Q: Which surface of the target, an integrase from Micrococcales or possibly one domain of it, does this nanobody cover?

Target: MSTTKKRETAPKRETWGSLRKLPSGRWQARYPAPDGQMHSARTEDDKPLTFLTKTDARTWLASVHTKIAQGEWEPPSVVAARRRAEAEAEEASGVTP

Starting nanobody: QVQLVESGGALVQPGGSLRLSCAASGFTFPILFMRWYRQAPGKEREWVAGMFARGGRTSYEDSVKGRFTISRDDARNTVYLQMNSLKPEDTAVYYCNVVADGQYWGQGTQVTVSS

Structure prediction before any mutation:
């Protein structure tokens, strides 16, 4: 079986992110960003996020693509930190009904 | 047909400056972000700088901060890397990377910093 890679394998339509089936059978989604890092899918609370199906992972990845296109993407840690700060501010203000 | 063509690589002395260009053509989808990578002989390709197409927010690898600037000319669909205060450690082949409907790479341009 030949597995030799050739120069002609520089395609124009490489996916911008990647999907990988984990040993558990669940799917992991990853995507690149301008900061040179590959980011794995994470919840808004900056916790690991995997998907039961490949389709769900792909759909989630498309949502990140849209956020980046709209200029709305932020690192998951920044999103999580803001959510904690907002929750603390609401608690401190004695939220009205 | 999408193409990325880098240019501007040259031989320069330490302390010198170069401006790299990456001419992009054939994109039918919006570009999300652009990056520059470099690869020195015997080393893995490493990220140097990146820039969001929308909003223009930039980021840089620590060793080039303050010396390199990534920028874009939207009218000419060209991405630049201005490299100042060049050091021998900056010697590498520099690659343009553009992300839109997928990822695209240029052919690379050689930068050599030597006295």
């Amino acid at each position: 079986m030949s597995t030799t890679k050739k120069r002609e394998t520089a395609p124009k339509r490489e996916t911008w992110g990647s999907l990988r089936k984990l040993p558990s059978g669940r799917w992991q989604a990853r995507y690149p960003a301008p900061d040179g890092q590959m980011h794995s899918a994470r919840t808004e609370d900056d916790k690991p996020l995997t998907f039961l199906t490949k389709t769900d992972a792909r759909t989630w990845l498309a949502s990140v693509h849209t956020k980046i296109a709209q200029g709305e993407w932020e690192p998951p840690s920044v999103v999580a930190a803001r959510r904690r700060a907002e929750a603390e501010a609401e608690e401190a203000s004695g939220v009205t009904p | 047909q999408v193409q990325l063509v880098e240019s501007g690589g040259a031989l320069v002395q330490p302390g010198g400056s170069l401006r790299l260009s990456c001419a992009a053509s054939g994109f039918t989808f919006p570009i999300l972000f652009m990056r520059w990578y470099r690869q020195a002989p015997g080393k893995e390709r490493e990220w140097v700088a990146g820039m969001f197409a929308r909003g223009g927010r930039t980021s840089y690898e620590d060793s080039v901060k303050g010396r390199f600037t990534i920028s874009r000319d939207d009218a000419r669909n060209t991405v630049y890397l201005q490299m100042n205060s060049l050091k021998p450690e900056d010697t590498a082949v520099y690659y343009c990377n553009v992300v839109a409907d997928g990822q695209y790479w240029g052919q690379g341009t050689q930068v050599t910093v030597s006295s």

A: It covers the target's loop from P32 to G36, a helix bearing H65, I68 and A69, and residues around W16 and W73. The binder's F33, R35, W47 and F52 surround target P34. Numbering is sequential along each chain, and all mutations are in the binder. Every structure and binding effect here is computed rather than measured.

Q: Is the first trial, F33P, F52W and G102Y, good or bad for binding?

A: Very bad, by prediction. F33 and F52 both lie against target P34, and the variant has no reliable pose. Removing one aromatic ring and enlarging the other may spoil that fit.

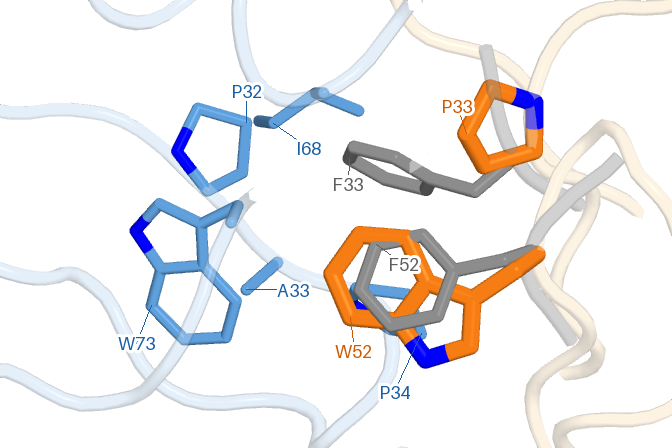
F52W and F33P on the reference pose near target P34, I68 and W73, with old side chains gray, new ones orange and target residues blue. The close-ups each come from a single predicted structure, whose polar contacts are dashed; a bond that most other predictions lack is treated as absent in the text.

Q: Do S59A, D101L and Q103Y improve or worsen binding?

A: They are predicted to worsen it greatly. S59 hydrogen-bonds to the backbone of target P34, and D101 forms a salt bridge with target R13. Alanine and leucine side chains can do neither, which may explain why no clear pose emerges.

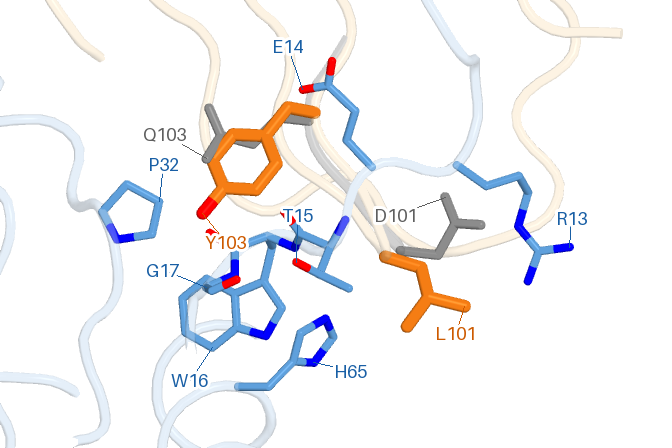
Q103Y and D101L on the reference pose near target R13 and E14.

Q: Do L32I, F33M and G50A strengthen binding?

A: No, predicted binding is much weaker. L32 rests on the target helix and F33 on the loop. The replacements stay hydrophobic yet cannot be placed confidently, suggesting that shape matters too.

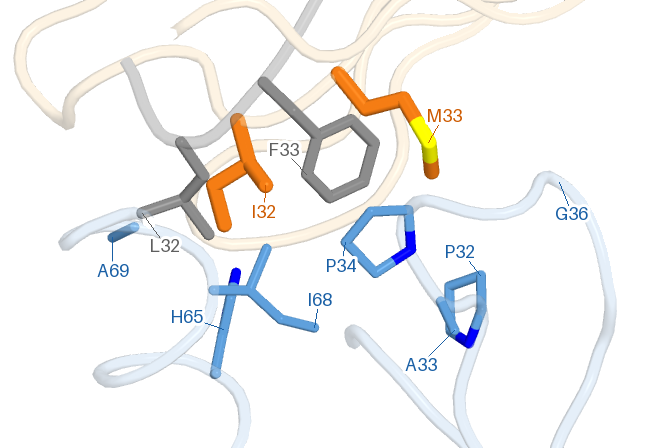
L32I and F33M near target P34, H65 and I68.

Q: Good or bad: L32M, F33L and D101P?

A: Very bad in the model, with no dependable pose. The same two packing residues change, while proline removes the charge paired with target R13 and may distort CDR3.

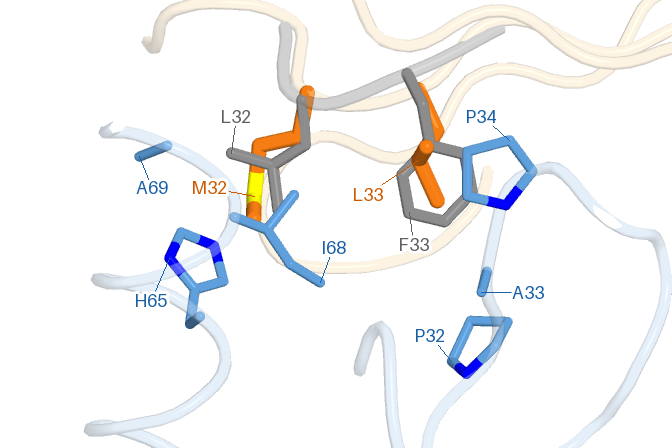
L32M and F33L on the reference pose near target P34 and I68.

Q: Do F33V, G50V and Q103F help or hurt?

A: They hurt predicted binding and leave the pose uncertain. Valine may be too short to replace F33 against the target loop, yet crowd target P34 where G50 only grazes it.

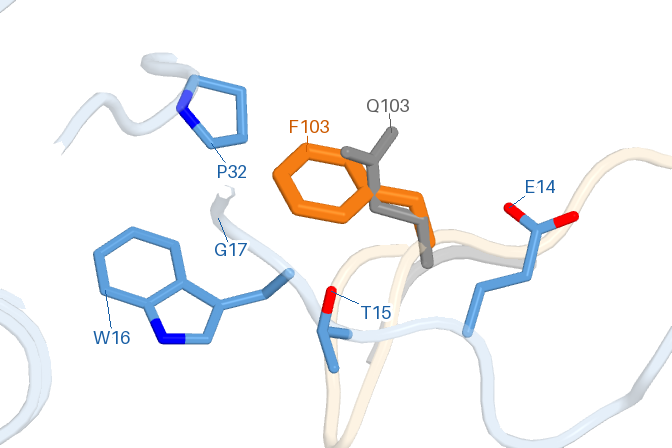
Q103F on the reference pose near target E14 and W16.

Q: Is binding stronger with F33L, F52I and Y104A?

A: No, it is computed to be far weaker, without a settled pose. Both phenylalanines on target P34 shrink, plausibly loosening the fit. Y104 has only slight contact with target K12 and R13 to lose.

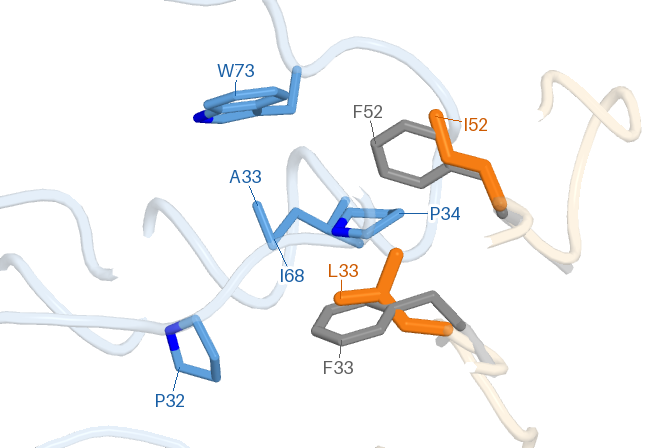
F33L and F52I on the reference pose near target P34 and W73.

Q: Are F52L, G102Q and Q103E good or bad?

A: Good, by prediction, and this becomes the reference. L52 keeps the contact with target P34 and trades target I68 and W73 for G71. Binder R57 swaps a hydrogen bond to target W73 for a salt bridge with target E74. That pairing may offset the loss of CDR3's backbone bonds to target E14 and H65, though no single mutation can be credited.

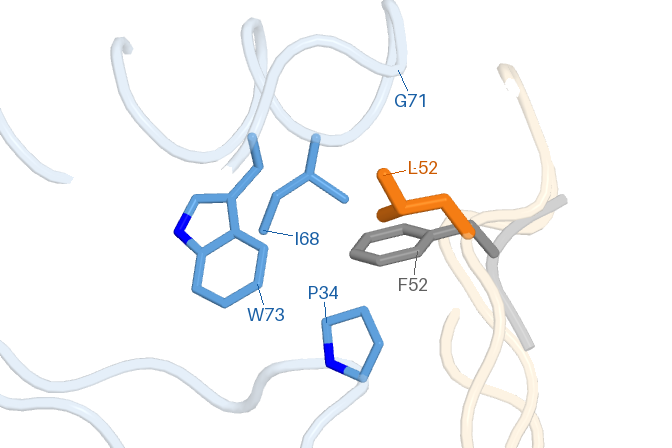
F52L near target P34, I68, G71 and W73.

Q: Do R35Y, G50Y and Q102S improve on that or worsen it?

A: They worsen modelled binding sharply, leaving no trustworthy pose. The arginine that hydrogen-bonds to the backbone of target A33 is gone, and two tyrosines probably crowd target P34.

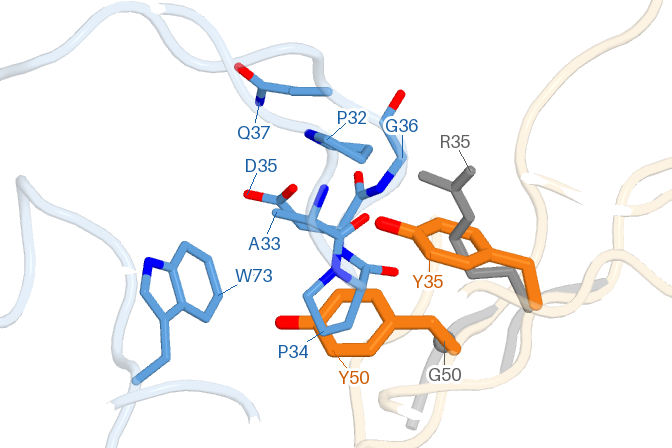
R35Y and G50Y on the reference pose near target A33 and P34.

Q: Do L32F, V99F and Q102K strengthen binding?

A: No, it is expected to be much weaker. L32 fits between target W16 and the helix, and V99 brushes the same tryptophan. Two added rings might overfill this space, but their placement is unresolved.

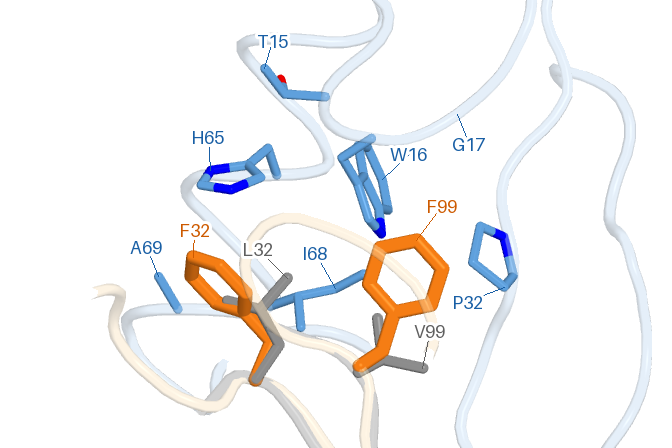
L32F and V99F on the reference pose near target W16 and H65.

Q: Good or bad: G50S, S59L and D101E?

A: Neither, by prediction, so the reference stays. From marginal contacts, S50 gains a hydrogen bond to the backbone of target P34, and L59 settles against target D35 and P75. But W47 loses its hold on target P34, and F33 on target P32, so gains and losses may cancel. E101 stays peripheral.

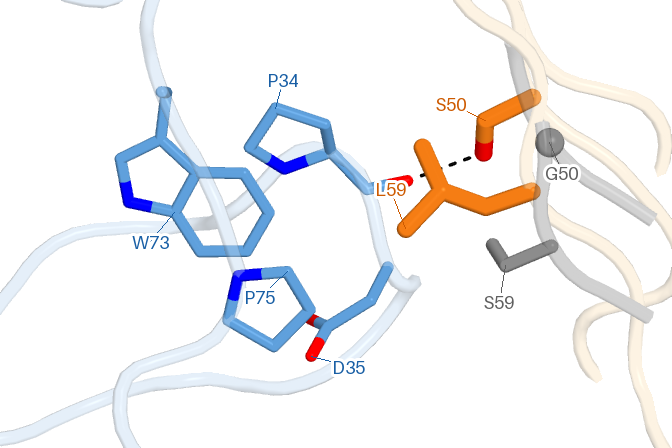
S59L and G50S near target P34, D35 and P75.

Q: Do L32N, F33Y and G50D improve or worsen binding?

A: They worsen it greatly in the model, and no firm pose appears. All three put polar groups beside largely nonpolar surfaces, the target helix and P34, where shedding water is probably costly.

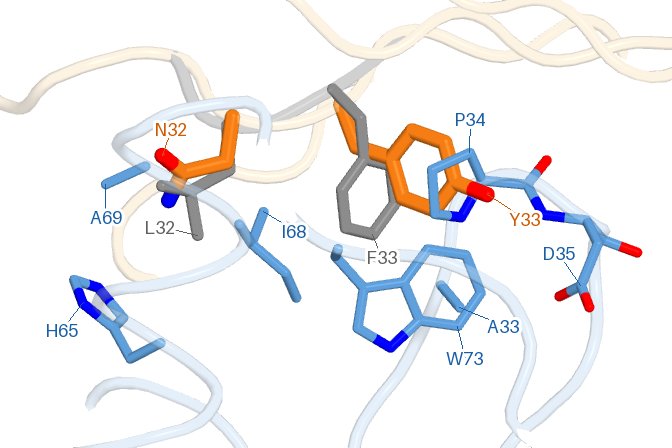
F33Y and L32N on the reference pose near target P34 and I68.

Q: Is binding tighter with P30S, F33Y and Q102G?

A: No, it is predicted to be far weaker, with an uncertain pose. P30 and Q102 make little contact, whereas F33 nestles between the target's loop and I68. An added hydroxyl may not fit there, though altered loop flexibility could also matter.

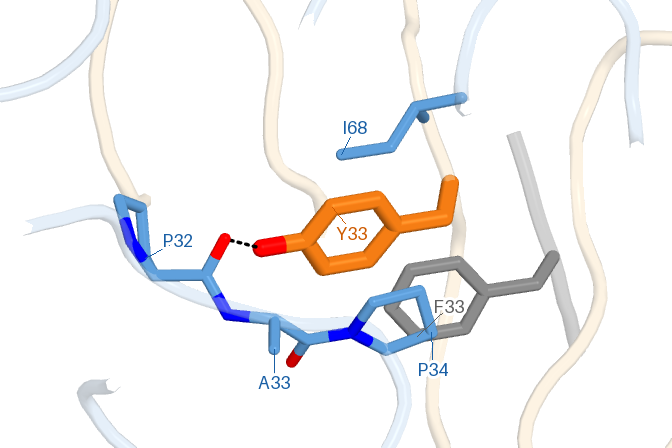
F33Y near target P32, A33, P34 and I68.

Q: Are F29S, V99Y and Q102G good or bad?

A: Good, by prediction, and all three enter the reference. Where valine only grazes target W16, Y99 lies against both W16 and P32, rings that suit an aromatic partner. The pose shifts: D101 gains a salt bridge with target K6, and L32 leaves target H65. S29 and G102 make only light contact but may contribute through loop shape.

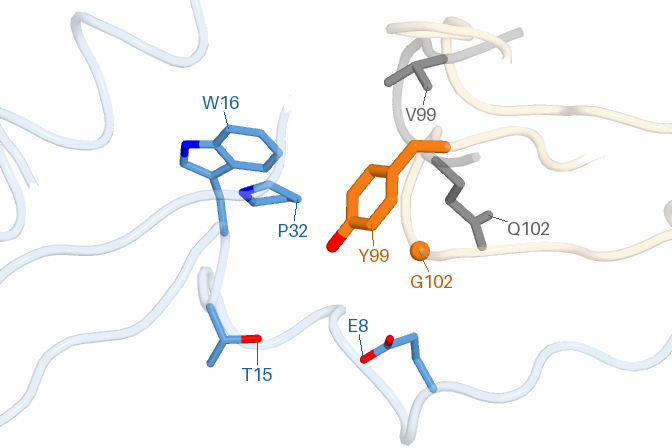
V99Y and Q102G near target E8, T15, W16 and P32.

Q: Do G50T, L52F and E103L help or hurt?

A: They hurt computed binding badly, and no convincing pose remains. Threonine and phenylalanine both add bulk beside target P34. The starting design accommodates F52, so the cause may be T50, the combination or the shifted pose.

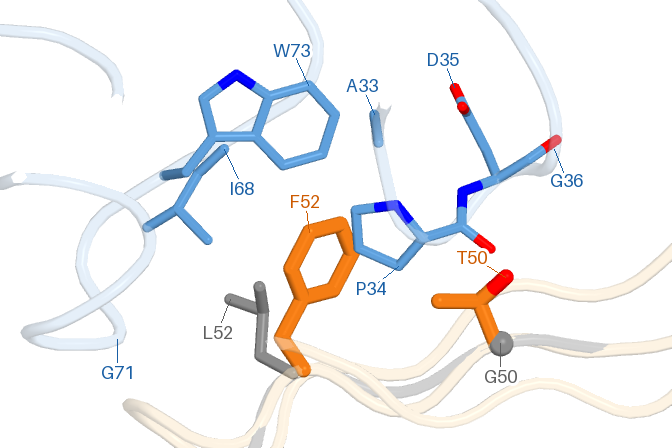
L52F and G50T on the reference pose near target P34 and G71.

Q: Do G50R, R57K and S59V strengthen binding?

A: No, predicted binding falls steeply, without a reliable pose. Arginine is probably too large for the gap by target P34, and lysine, though positive, may not reproduce R57's pairing with target E74.

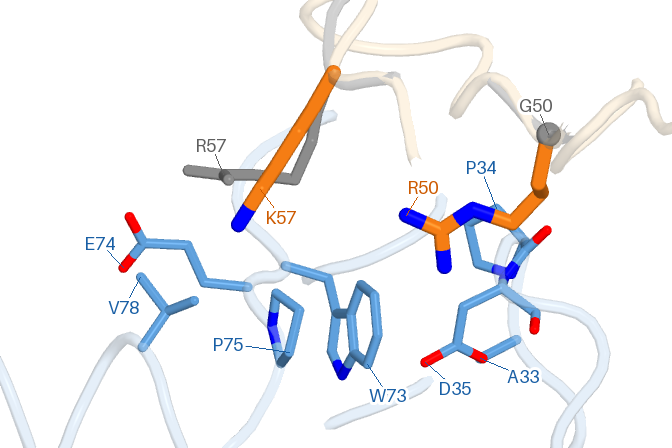
R57K and G50R on the reference pose near target P34 and E74.

Q: Good or bad: F33W, G50D and L52S?

A: Very bad in the model, which cannot place the variant confidently. Target P34 would face a larger ring, a new charge and a serine in place of leucine, any of which could disrupt its packing.

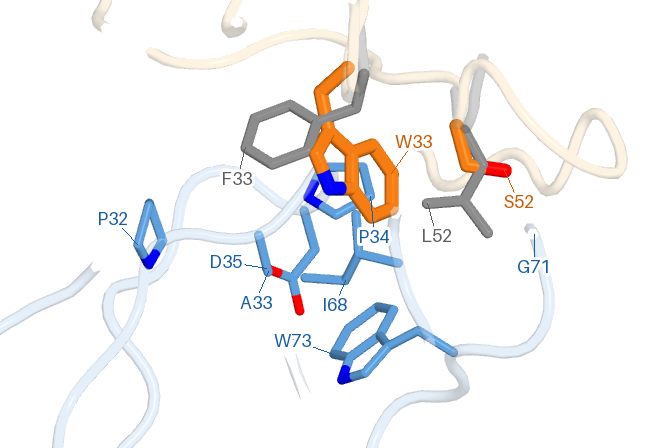
F33W and L52S on the reference pose near target P34, I68 and G71.

Q: Do L52E, R54K and R57K improve or worsen binding?

A: They are predicted to worsen it greatly, leaving the pose in doubt. Glutamate brings charge to L52's nonpolar contact with target P34, and the lysines may fit target Q70 and E74 less well than the arginines.

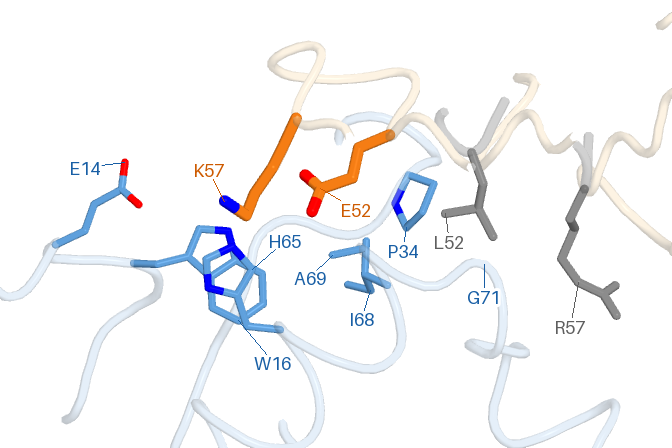
L52E and R57K with target P34, I68 and G71.

Q: Is binding stronger with S29F, Y99V and D101N?

A: No, modelled binding is weaker. The pose shifts and L32 regains target H65, but V99 only skims target W16 and P32, and N101 lacks the salt bridge to target K6. This suggests that the ring, the charge or both matter, although position 29 changes too.

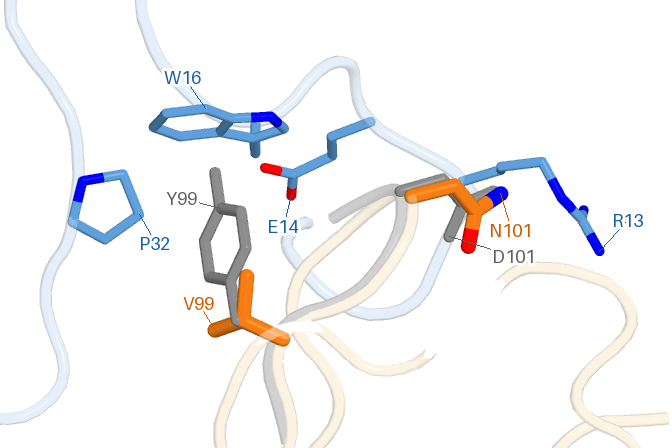
D101N and Y99V near target R13, W16 and P32, with the reference laid onto the new pose.

Q: Are S29I, G55D and D101E good or bad?

A: Very bad, by prediction, with no clear pose. S29 and G55 hardly reach the target, and glutamate keeps the charge that pairs with target K6, so the contacts do not readily explain this trial.

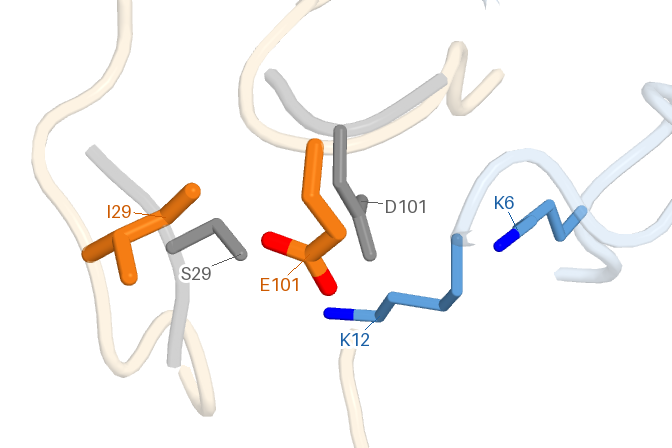
D101E and S29I on the reference pose near target K6 and K12.

Q: Which design is best overall?

A: The one carrying F29S, F52L, V99Y and Q103E: QVQLVESGGALVQPGGSLRLSCAASGFTSPILFMRWYRQAPGKEREWVAGMLARGGRTSYEDSVKGRFTISRDDARNTVYLQMNSLKPEDTAVYYCNVYADGEYWGQGTQVTVSS

It is predicted to bind far better than the start, with moderate confidence in its interface.

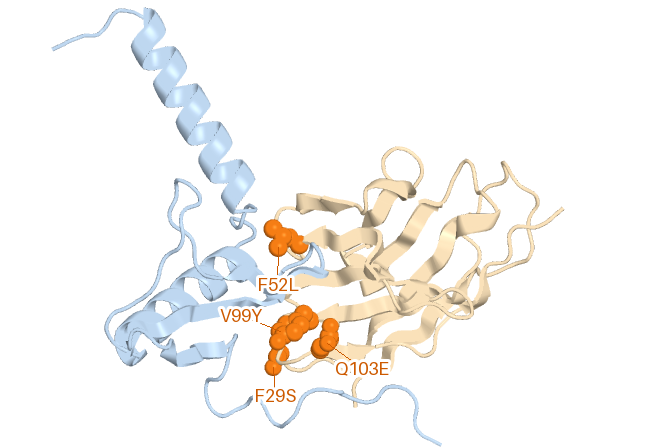
The final complex, target pale blue and binder pale orange, with side chains that differ from the start as orange spheres.

Q: What does this target want from a binder?

A: The predictions favor a snug enclosure of target P34: aromatic F33 and W47, leucine at 52, and hydrogen bonds from R35 and W47 to the target loop's backbone. Around it, they favor L32 on the target helix, aromatic Y99 on target W16 and P32, and complementary charges, R57 for target E74 and D101 for target K6.

They disfavor designs that replace L32 or F33, put polar side chains at 52, or add bulk or charge at 50, where only glycine and serine appear in designs that hold up. Because the mutations come in threes, each of these preferences is an inference.